# Nanobody variants against bacterial peptide deformylase

Target, bacterial peptide deformylase: MPEEKILKIETGAENPILRKKCENIRKITPGIKKLIREMVKISLKKGIGLAANQIGKSLRLFVVTLPIGKEYYINTFINPEIIKTAREQIIDKEGCLSLPNFTAGIKRFNDLTLKYLDENERDKNLEASGLLARVIQHEMDHLNGILICDKQI

Starting nanobody, numbered sequentially along the chain: ELQLVESGGGLVQAGGSLTVSCAASGFPIRVYAMGWSRQAPGKERELVAGIYFVNLISYADTVKGRFTISRDNAKNTLYLQMNSLKPEDTAMYYCARFRYGMRTEPEVDYWGQGTQVTVSG

Here is the predicted structure of the unmutated complex.
């Protein structure tokens, strides 16, 4: 059966791992840094974002891997907190690696400010808009046990 | 409805400069990834420059350092400033709005009609 070349993603709307509220990371260990690298590899291959609980780790951690021309925007968000949302919301189509064959229209804020730690434990603020804001809100929902099937229009 | 209208193309001598514009209507450009592609005679359309979100910009290697993408959110207008133009920059230039799926490359969901840039050498 599948081995080291096929990475396991947790699936199913009733999967308890996907429904638990994830825990803050208190110390960024070498093990956490290894987990981040693994999450980036999975996200680059299969999607544009991935939360740690989607691979069985109930930690408040997600990565974003957005293609930008021939390159990627890659960032890691540890203990993230949305501290501000503003303005209009837009409905757009979302899918989820944890809900195979499911897509839905999802309403999201177009703008947000995110507070987070980088992998070197430095405090960061990010003002995000558009697609980046949508992906961030999607991944934040994962960390709170919320799936797009809960929000479909 | 949704429209992208390019303007500012024309004939320019090699080494010269030109700015092309793309006026968008029906949606705010601030919240979408936007870009410029070009198609030279007999060639495939190629992405020249993209602006994705705050301070995140990409350029094709062939134009890097010579071209600058920007936008004016108040005018809902995208720009491409082209400096040090070469005959090989001759092409129809198209404004594009990107849509991201679950793929590695963005997909264009709206194209403009294009504006012709001709560089004589």
């Amino acid at each position: 059966m599948p081995e080291e070349k096929i990475l396991k993603i947790e699936t199913g709307a009733e999967n308890p791992i996907l429904r638990k509220k994830c825990e803050n990371i208190r110390k960024i260990t070498p093990g956490i840094k290894k987990l981040i690298r693994e999450m980036v590899k999975i996200s680059l291959k299969k999607g544009i974002g991935l939360a740690a609980n989607q691979i069985g780790k109930s930690l408040r951690l997600f990565v974003v891997t957005l293609p930008i021309g021939k390159e990627y925007y890659i960032n890691t968000f540890i203990n993230p907190e949305i501290i501000k949302t503003a303005r209009e919301q837009i409905i757009d189509k979302e899918g989820c690696l944890s809900l195979p064959n499911f897509t839905a229209g999802i309403k999201r804020f177009n703008d947000l400010t995110l507070k987070y730690l980088d992998e070197n434990e430095r405090d960061k603020n990010l003002e995000a808009s558009g697609l980046l804001a949508r992906v961030i809100q999607h991944e934040m929902d994962h960390l709170n046990g919320i799936l797009i099937c809960d929000k479909q229009i | 409805e949704l429209q992208l209208v390019e303007s500012g193309g024309g004939l320019v001598q090699a080494g010269g400069s030109l700015t092309v514009s793309c006026a968008a209507s029906g949606f705010p450009i601030r919240v979408y990834a936007m870009g410029w592609s070009r198609q030279a005679p007999g060639k495939e359309r190629e992405l020249v420059a993209g602006i994705y979100f705050v301070n995140l910009i990409s350029y094709a290697d062939t134009v890097k350092g010579r071209f600058t993408i920007s936008r004016d959110n108040a005018k809902n207008t995208l720009y491409l400033q082209m400096n040090s133009l070469k005959p090989e920059d001759t092409a129809m230039y198209y404004c594009a709005r990107f849509r991201y799926g679950m793929r590695t490359e963005p997909e264009v969901d709206y194209w403009g009609q294009g504006t012709q840039v001709t560089v004589s050498g």

Every structure and effect described here came from computational prediction, not from measurement.

## CDR2 and CDR3 around target residues 67 to 69

The first step, Tyr52→Phe in the binder's CDR2, was predicted to bind worse than the starting design. Tyr52 had rested against target Ile68 and hydrogen-bonded to the backbone of target Gly69. Phenylalanine lacks the hydroxyl for that bond, which may explain why the variant could not be placed reliably.

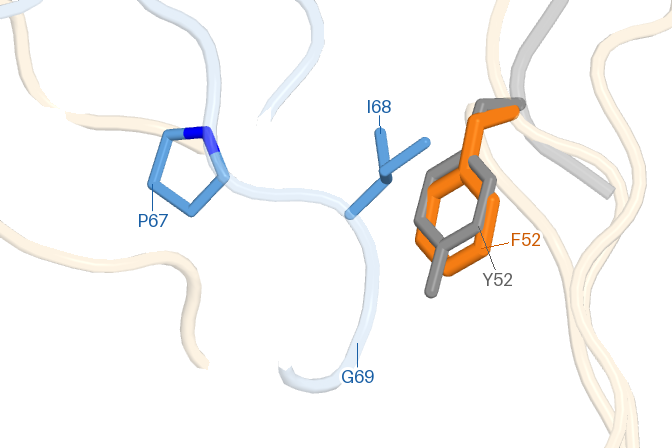
Tyr52→Phe beside target Pro67, Ile68 and Gly69, with the old side chain gray, the new one orange and target residues blue. Throughout, dashed lines are the polar contacts of just the one model drawn; some don't hold up in repeat predictions, and the text doesn't count them.

Thr104→Leu and Pro106→Ala, made together in CDR3, underperformed in silico. Thr104 had only grazed target Leu44, Pro67 and Tyr72, while Pro106 lay against Pro67. Losing the proline ring may have cost packing or loop rigidity, but the pose was uncertain and the two effects could not be separated.

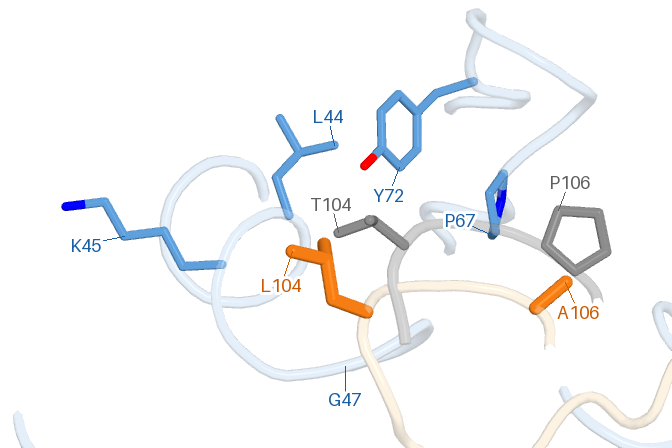
Thr104→Leu and Pro106→Ala near target Leu44, Pro67 and Tyr72.

Pairing Ser58→Asp in CDR2 with Thr104→Trp also weakened predicted binding. Both original residues were peripheral, with Ser58 just brushing target Ile68 and Gly69. No dependable pose emerged to show whether the added charge or the bulky ring was responsible.

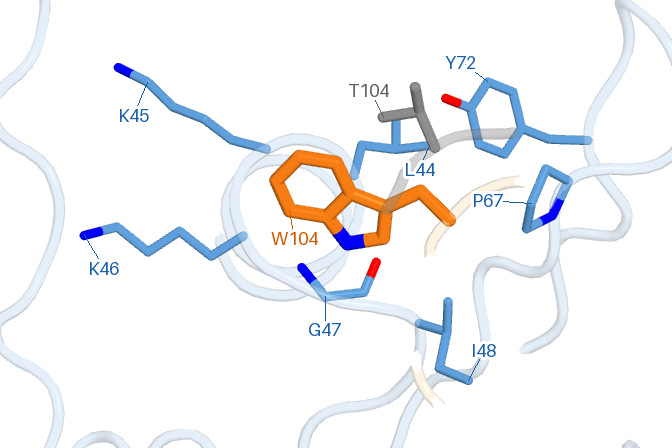
Thr104→Trp near target residues Leu44 to Ile48, Pro67 and Tyr72.

The CDR3 replacements Tyr100→Met and Met102→Ile were together predicted to bind worse. Tyr100 had hydrogen-bonded to the backbone of target Pro67 and touched both Pro67 and Leu131, while Met102 met target Leu97. Methionine cannot supply tyrosine's hydroxyl, a plausible cost, though the variant's placement was unclear and neither replacement was tested alone.

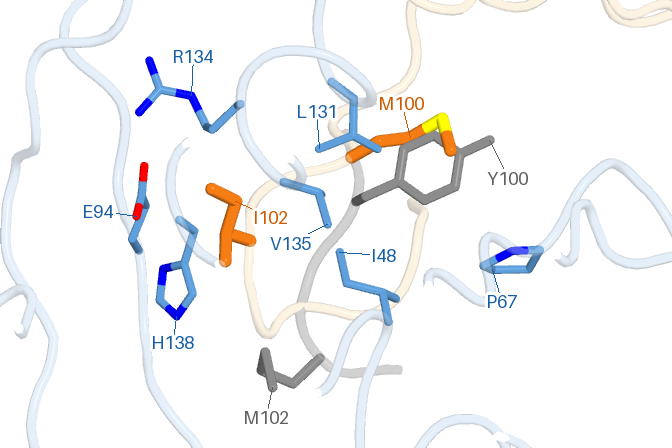
Tyr100→Met and Met102→Ile laid onto the earlier pose, near target Ile48, Pro67, Leu131 and His138.

Tyr52→Phe combined with Thr104→Tyr underperformed in silico as well. The hydroxyl that had reached target Gly69 was again absent, and an aromatic ring at binder position 104 did not restore a reliable pose. The starting design remained the current lead.

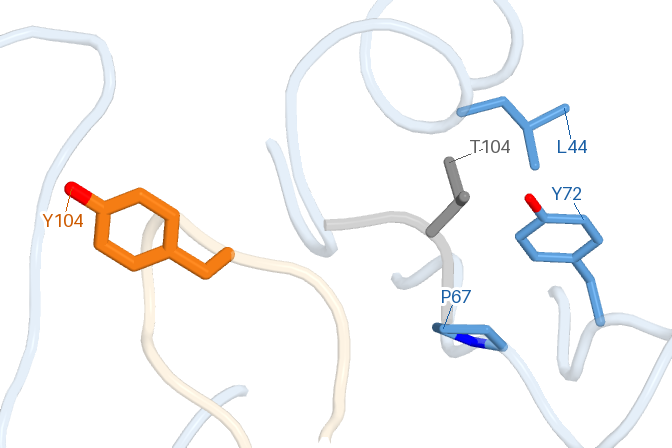
Thr104→Tyr laid onto the earlier pose, beside target Leu44, Pro67 and Tyr72.

## CDR2 near target Tyr73 and Leu132, and the CDR3 flank

With Phe53→Ser in CDR2, the nanobody was predicted to bind far better. Phe53 had lain against target Leu66, Tyr73 and Leu132; serine kept the Leu132 contact and hydrogen-bonded to the backbone of target Ser129. Binder Val54 also gained contact with target Glu127 and Ala128, and binder Val31 with target Ile90. A small polar residue probably let the loop settle where the ring had not allowed it. This variant became the current lead.

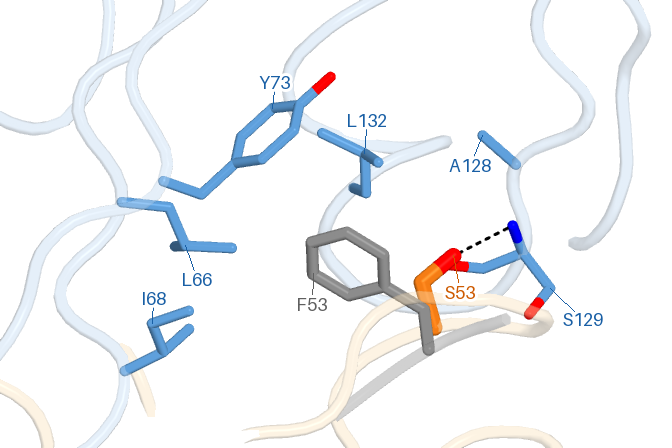
Phe53→Ser among target Leu66, Tyr73, Ser129 and Leu132.

On that background, Thr104→Pro lowered predicted binding. Threonine had made only glancing contact with target Ile48, whereas proline sat against target Lys46 and Gly47. The added contacts did not explain the decline.

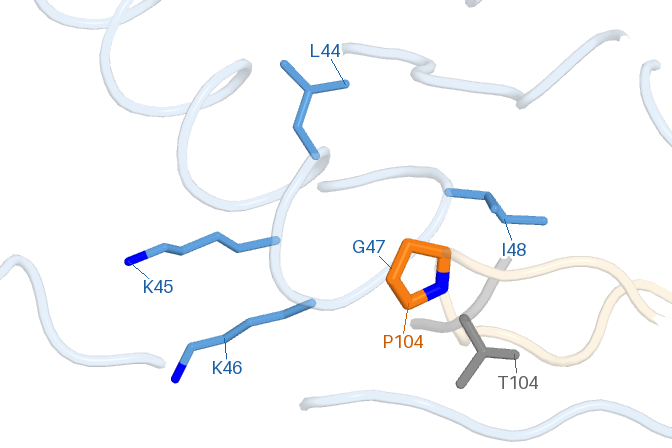
Thr104→Pro near target Lys46, Gly47 and Ile48, with the old binder laid onto the new pose.

Ser53→Met underperformed the current lead by a wide margin in silico. Methionine still touched target Leu132 but gave up the hydrogen bond to Ser129. Neighboring binder Val54 lost its own backbone bond to Ser129, along with its packing against target Glu127 and Ala128. As with phenylalanine, a large nonpolar side chain seemed to hold the loop away from this strand.

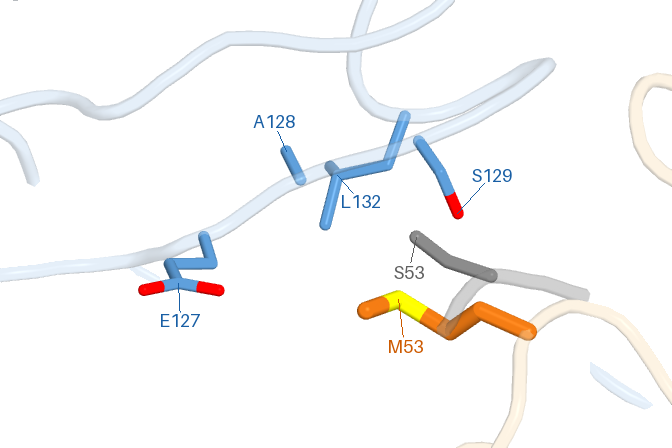
Ser53→Met beside target Glu127, Ala128, Ser129 and Leu132.

Predicted binding was much worse after Leu56→Gln in CDR2. Leucine had packed against target Ile68 and Tyr73, and the variant had no trustworthy pose. A polar amide was probably a poor partner for that hydrophobic surface.

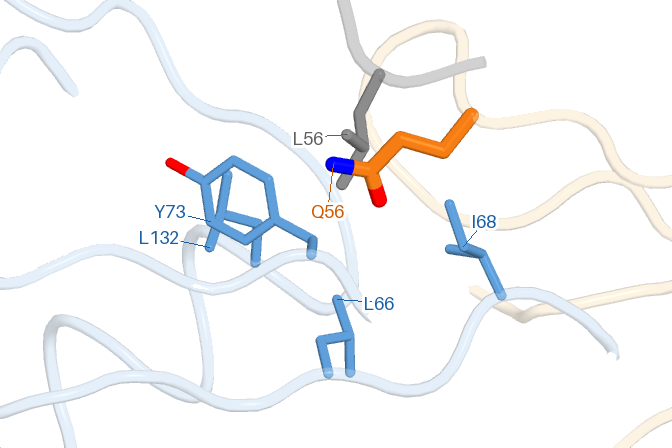
Leu56→Gln near target Leu66, Ile68, Tyr73 and Leu132.

Arg103→Met in CDR3 was predicted to bind worse. Both side chains lay against target Leu97, so the contacts offered no explanation, although the replacement did remove a positive charge.

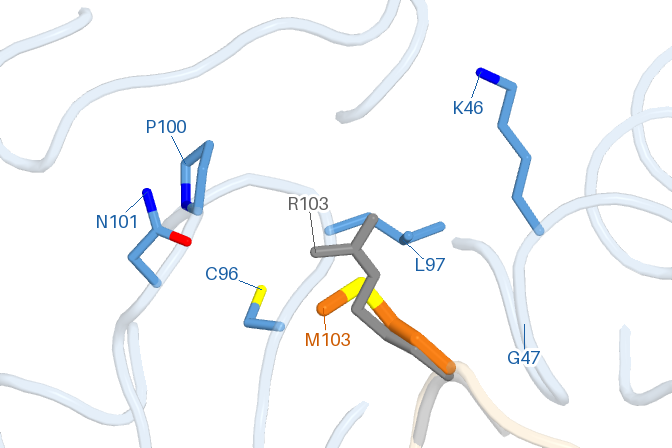
Arg103→Met near target Cys96, Leu97, Pro100 and Asn101.

Val54→Leu together with Thr104→Pro outperformed the current lead in silico. Valine had contacted target Glu127, Ala128 and Ser129; leucine instead reached the hydrophobic side chains of target Tyr73, Leu126 and Leu132. Pro104 again met target Lys46 and Gly47. Binder Ser53 switched its hydrogen bond from the backbone of Ser129 to that of Leu132. In CDR1, Pro28 took over the contact with target Ile90 from Val31, which now touched target Gly130.

Because the proline alone had been unfavorable, the gain probably depended on Leu54, by itself or in concert with Pro104. Both replacements were carried forward.

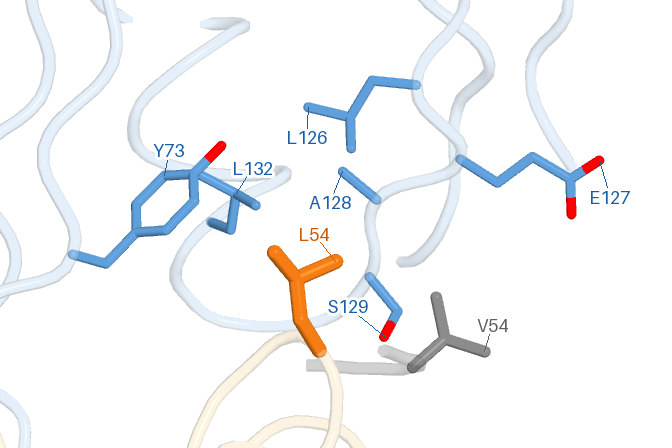
Val54→Leu among target Tyr73, Leu126 to Ser129, and Leu132.

## CDR2 and CDR1 at target Ile68, Tyr73 and Ile90

The CDR2 pair Tyr52→Ile and Ile57→Trp was predicted to bind far worse. Isoleucine could not reproduce the bond from Tyr52 to target Gly69, and tryptophan added bulk where Ile57 had scarcely reached target Ile68. The complex was too uncertain to interpret, and either replacement could have contributed.

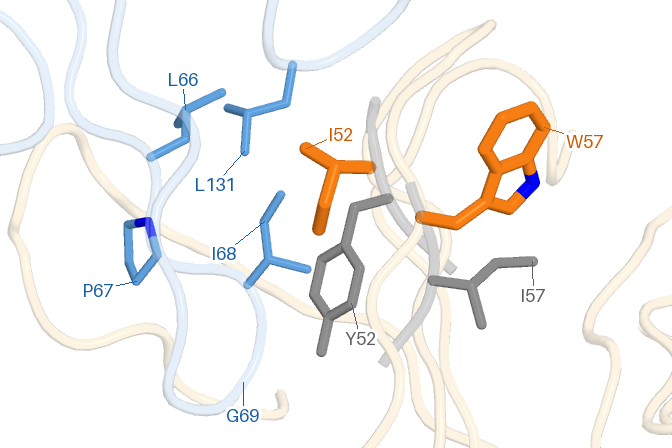
Tyr52→Ile and Ile57→Trp near target Leu66 to Gly69 and Leu131.

On its own, Tyr52→His heavily underperformed in silico. Histidine held no steady contact in place of those with target Ile68 and Gly69. Farther off, binder Tyr100 lost target Ile48, and binder Gly101 lost its backbone hydrogen bond with target Gly95. Although histidine can form hydrogen bonds, it may have been too short to stand in for tyrosine.

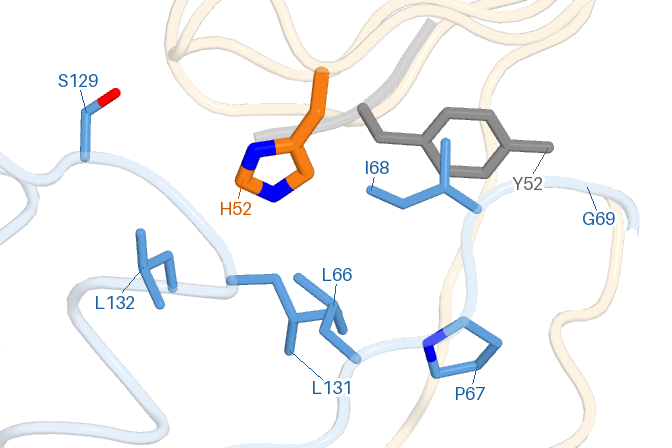
Tyr52→His near target Ile68, Gly69, Leu131 and Leu132.

Combining Tyr32→Phe in CDR1 with Leu54→Asn sharply reduced predicted binding. Tyr32 had leaned on target Ile90, and Leu54 on target Tyr73, Leu126 and Leu132. Putting an amide into that hydrophobic patch was a plausible cause, but the pose was unresolved and the lost Tyr32 hydroxyl might also have mattered.

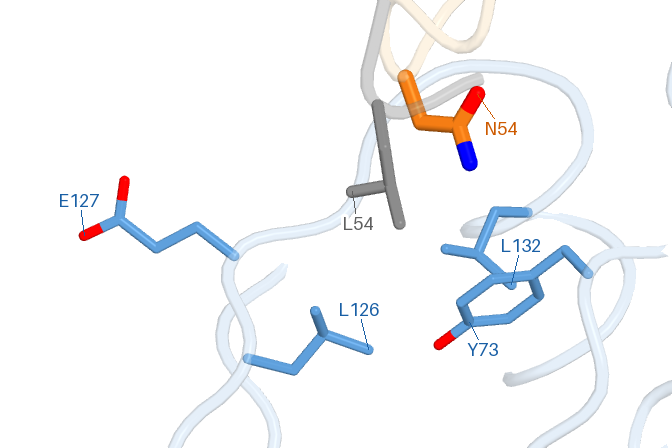
Leu54→Asn laid onto the earlier pose, near target Tyr73, Leu126 and Leu132.

## CDR3 along target residues 93 to 95, and the CDR2 edge

Gly101→Glu in CDR3 was predicted to bind better and joined the current lead. The backbone hydrogen bond with target Gly95 persisted, and the new side chain packed against target Lys93. Its negative charge may have suited that lysine, although no salt bridge was seen. The gain came despite binder Tyr100 losing its hydrogen bond to target Pro67.

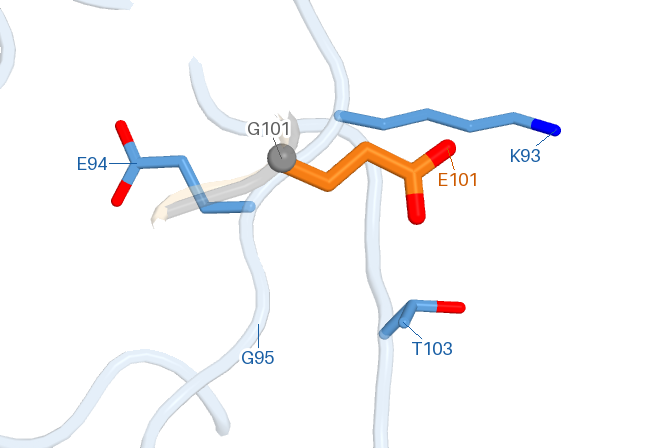
Gly101→Glu beside target Lys93, Glu94, Gly95 and Thr103.

Ile57→Thr left predicted binding essentially unchanged and was not kept. Either side chain only skimmed target Ile68, consistent with a position that contributed little.

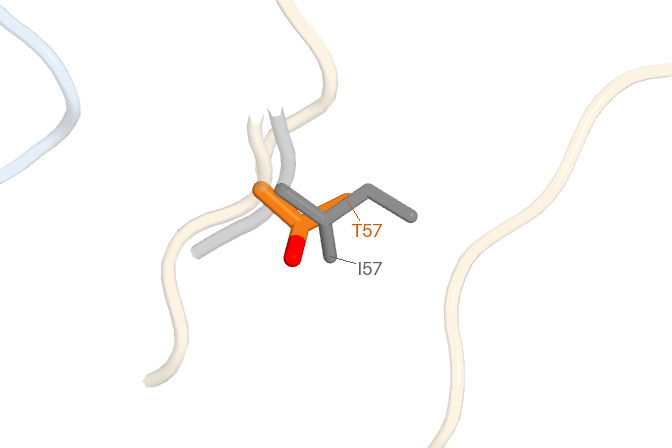
Ile57→Thr, with no target residue close enough to be drawn.

The Tyr52→Trp variant was predicted to bind much worse. Tryptophan touched target Ile68 and Gly69 but lacked the hydrogen bond to Gly69. Binder Tyr100 regained its bond to target Pro67, yet in CDR2, Ser53 lost its bond to target Leu132, Leu56 left target Tyr73 and Ser58 left target Ile68. The larger ring apparently unsettled its neighbors too.

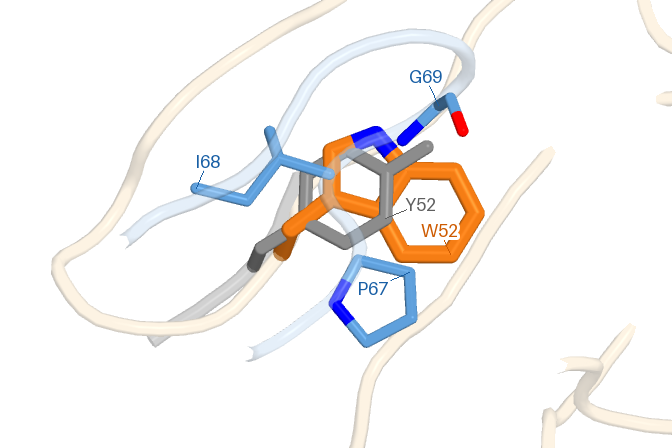
Tyr52→Trp beside target Pro67, Ile68 and Gly69.

Met102→Leu underperformed in silico. In the current lead, methionine nestled among target Ile48, Glu94, Gly95, Val135 and His138. Leucine lost Gly95 and Val135 and picked up target Arg134, while binder Arg103 gained a hydrogen bond to target Thr103. The longer, unbranched methionine probably fitted this site more closely.

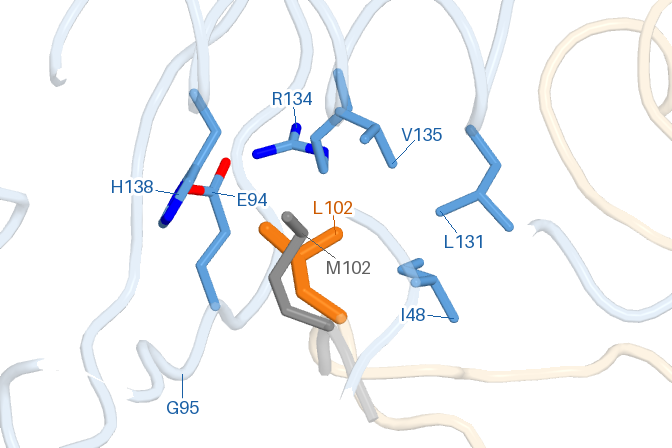
Met102→Leu among target Ile48, Glu94, Gly95, Arg134, Val135 and His138.

## The whole interface

The best design carried Phe53→Ser, Val54→Leu, Gly101→Glu and Thr104→Pro. It was predicted to bind far better than the start, and its interface was modelled with confidence.

Final nanobody: ELQLVESGGGLVQAGGSLTVSCAASGFPIRVYAMGWSRQAPGKERELVAGIYSLNLISYADTVKGRFTISRDNAKNTLYLQMNSLKPEDTAMYYCARFRYEMRPEPEVDYWGQGTQVTVSG

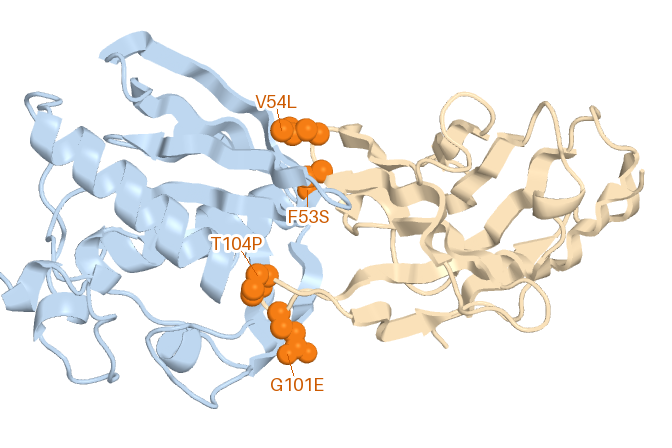
The final complex, with the target pale blue, the binder pale orange and side chains that differ from the start as orange spheres.

In CDR2, the predictions favored tyrosine at 52, bonded to the backbone of target Gly69, and a small hydrogen-bonding residue at 53. Leucines at 54 and 56 suited the hydrophobic surface of target Ile68, Tyr73 and Leu132, while position 57 tolerated threonine.

In CDR3, they favored glutamate at 101 beside target Lys93, a flexible methionine at 102 reaching target Val135 and His138, and arginine over methionine at 103. Binder Tyr100 covered target Ile48, Pro67 and Leu131 but was never varied alone, and Pro104 was supported only alongside Leu54. CDR1 added packing around target Ile90, a salt bridge from Arg30 to target Asp111 and a backbone bond from Val31 to target Leu131, all largely untested.

The predictions argued against replacing binder Tyr52, even with another aromatic residue, and against bulky nonpolar side chains at 53, branched ones at 102, and polar amides at 56 and probably 54.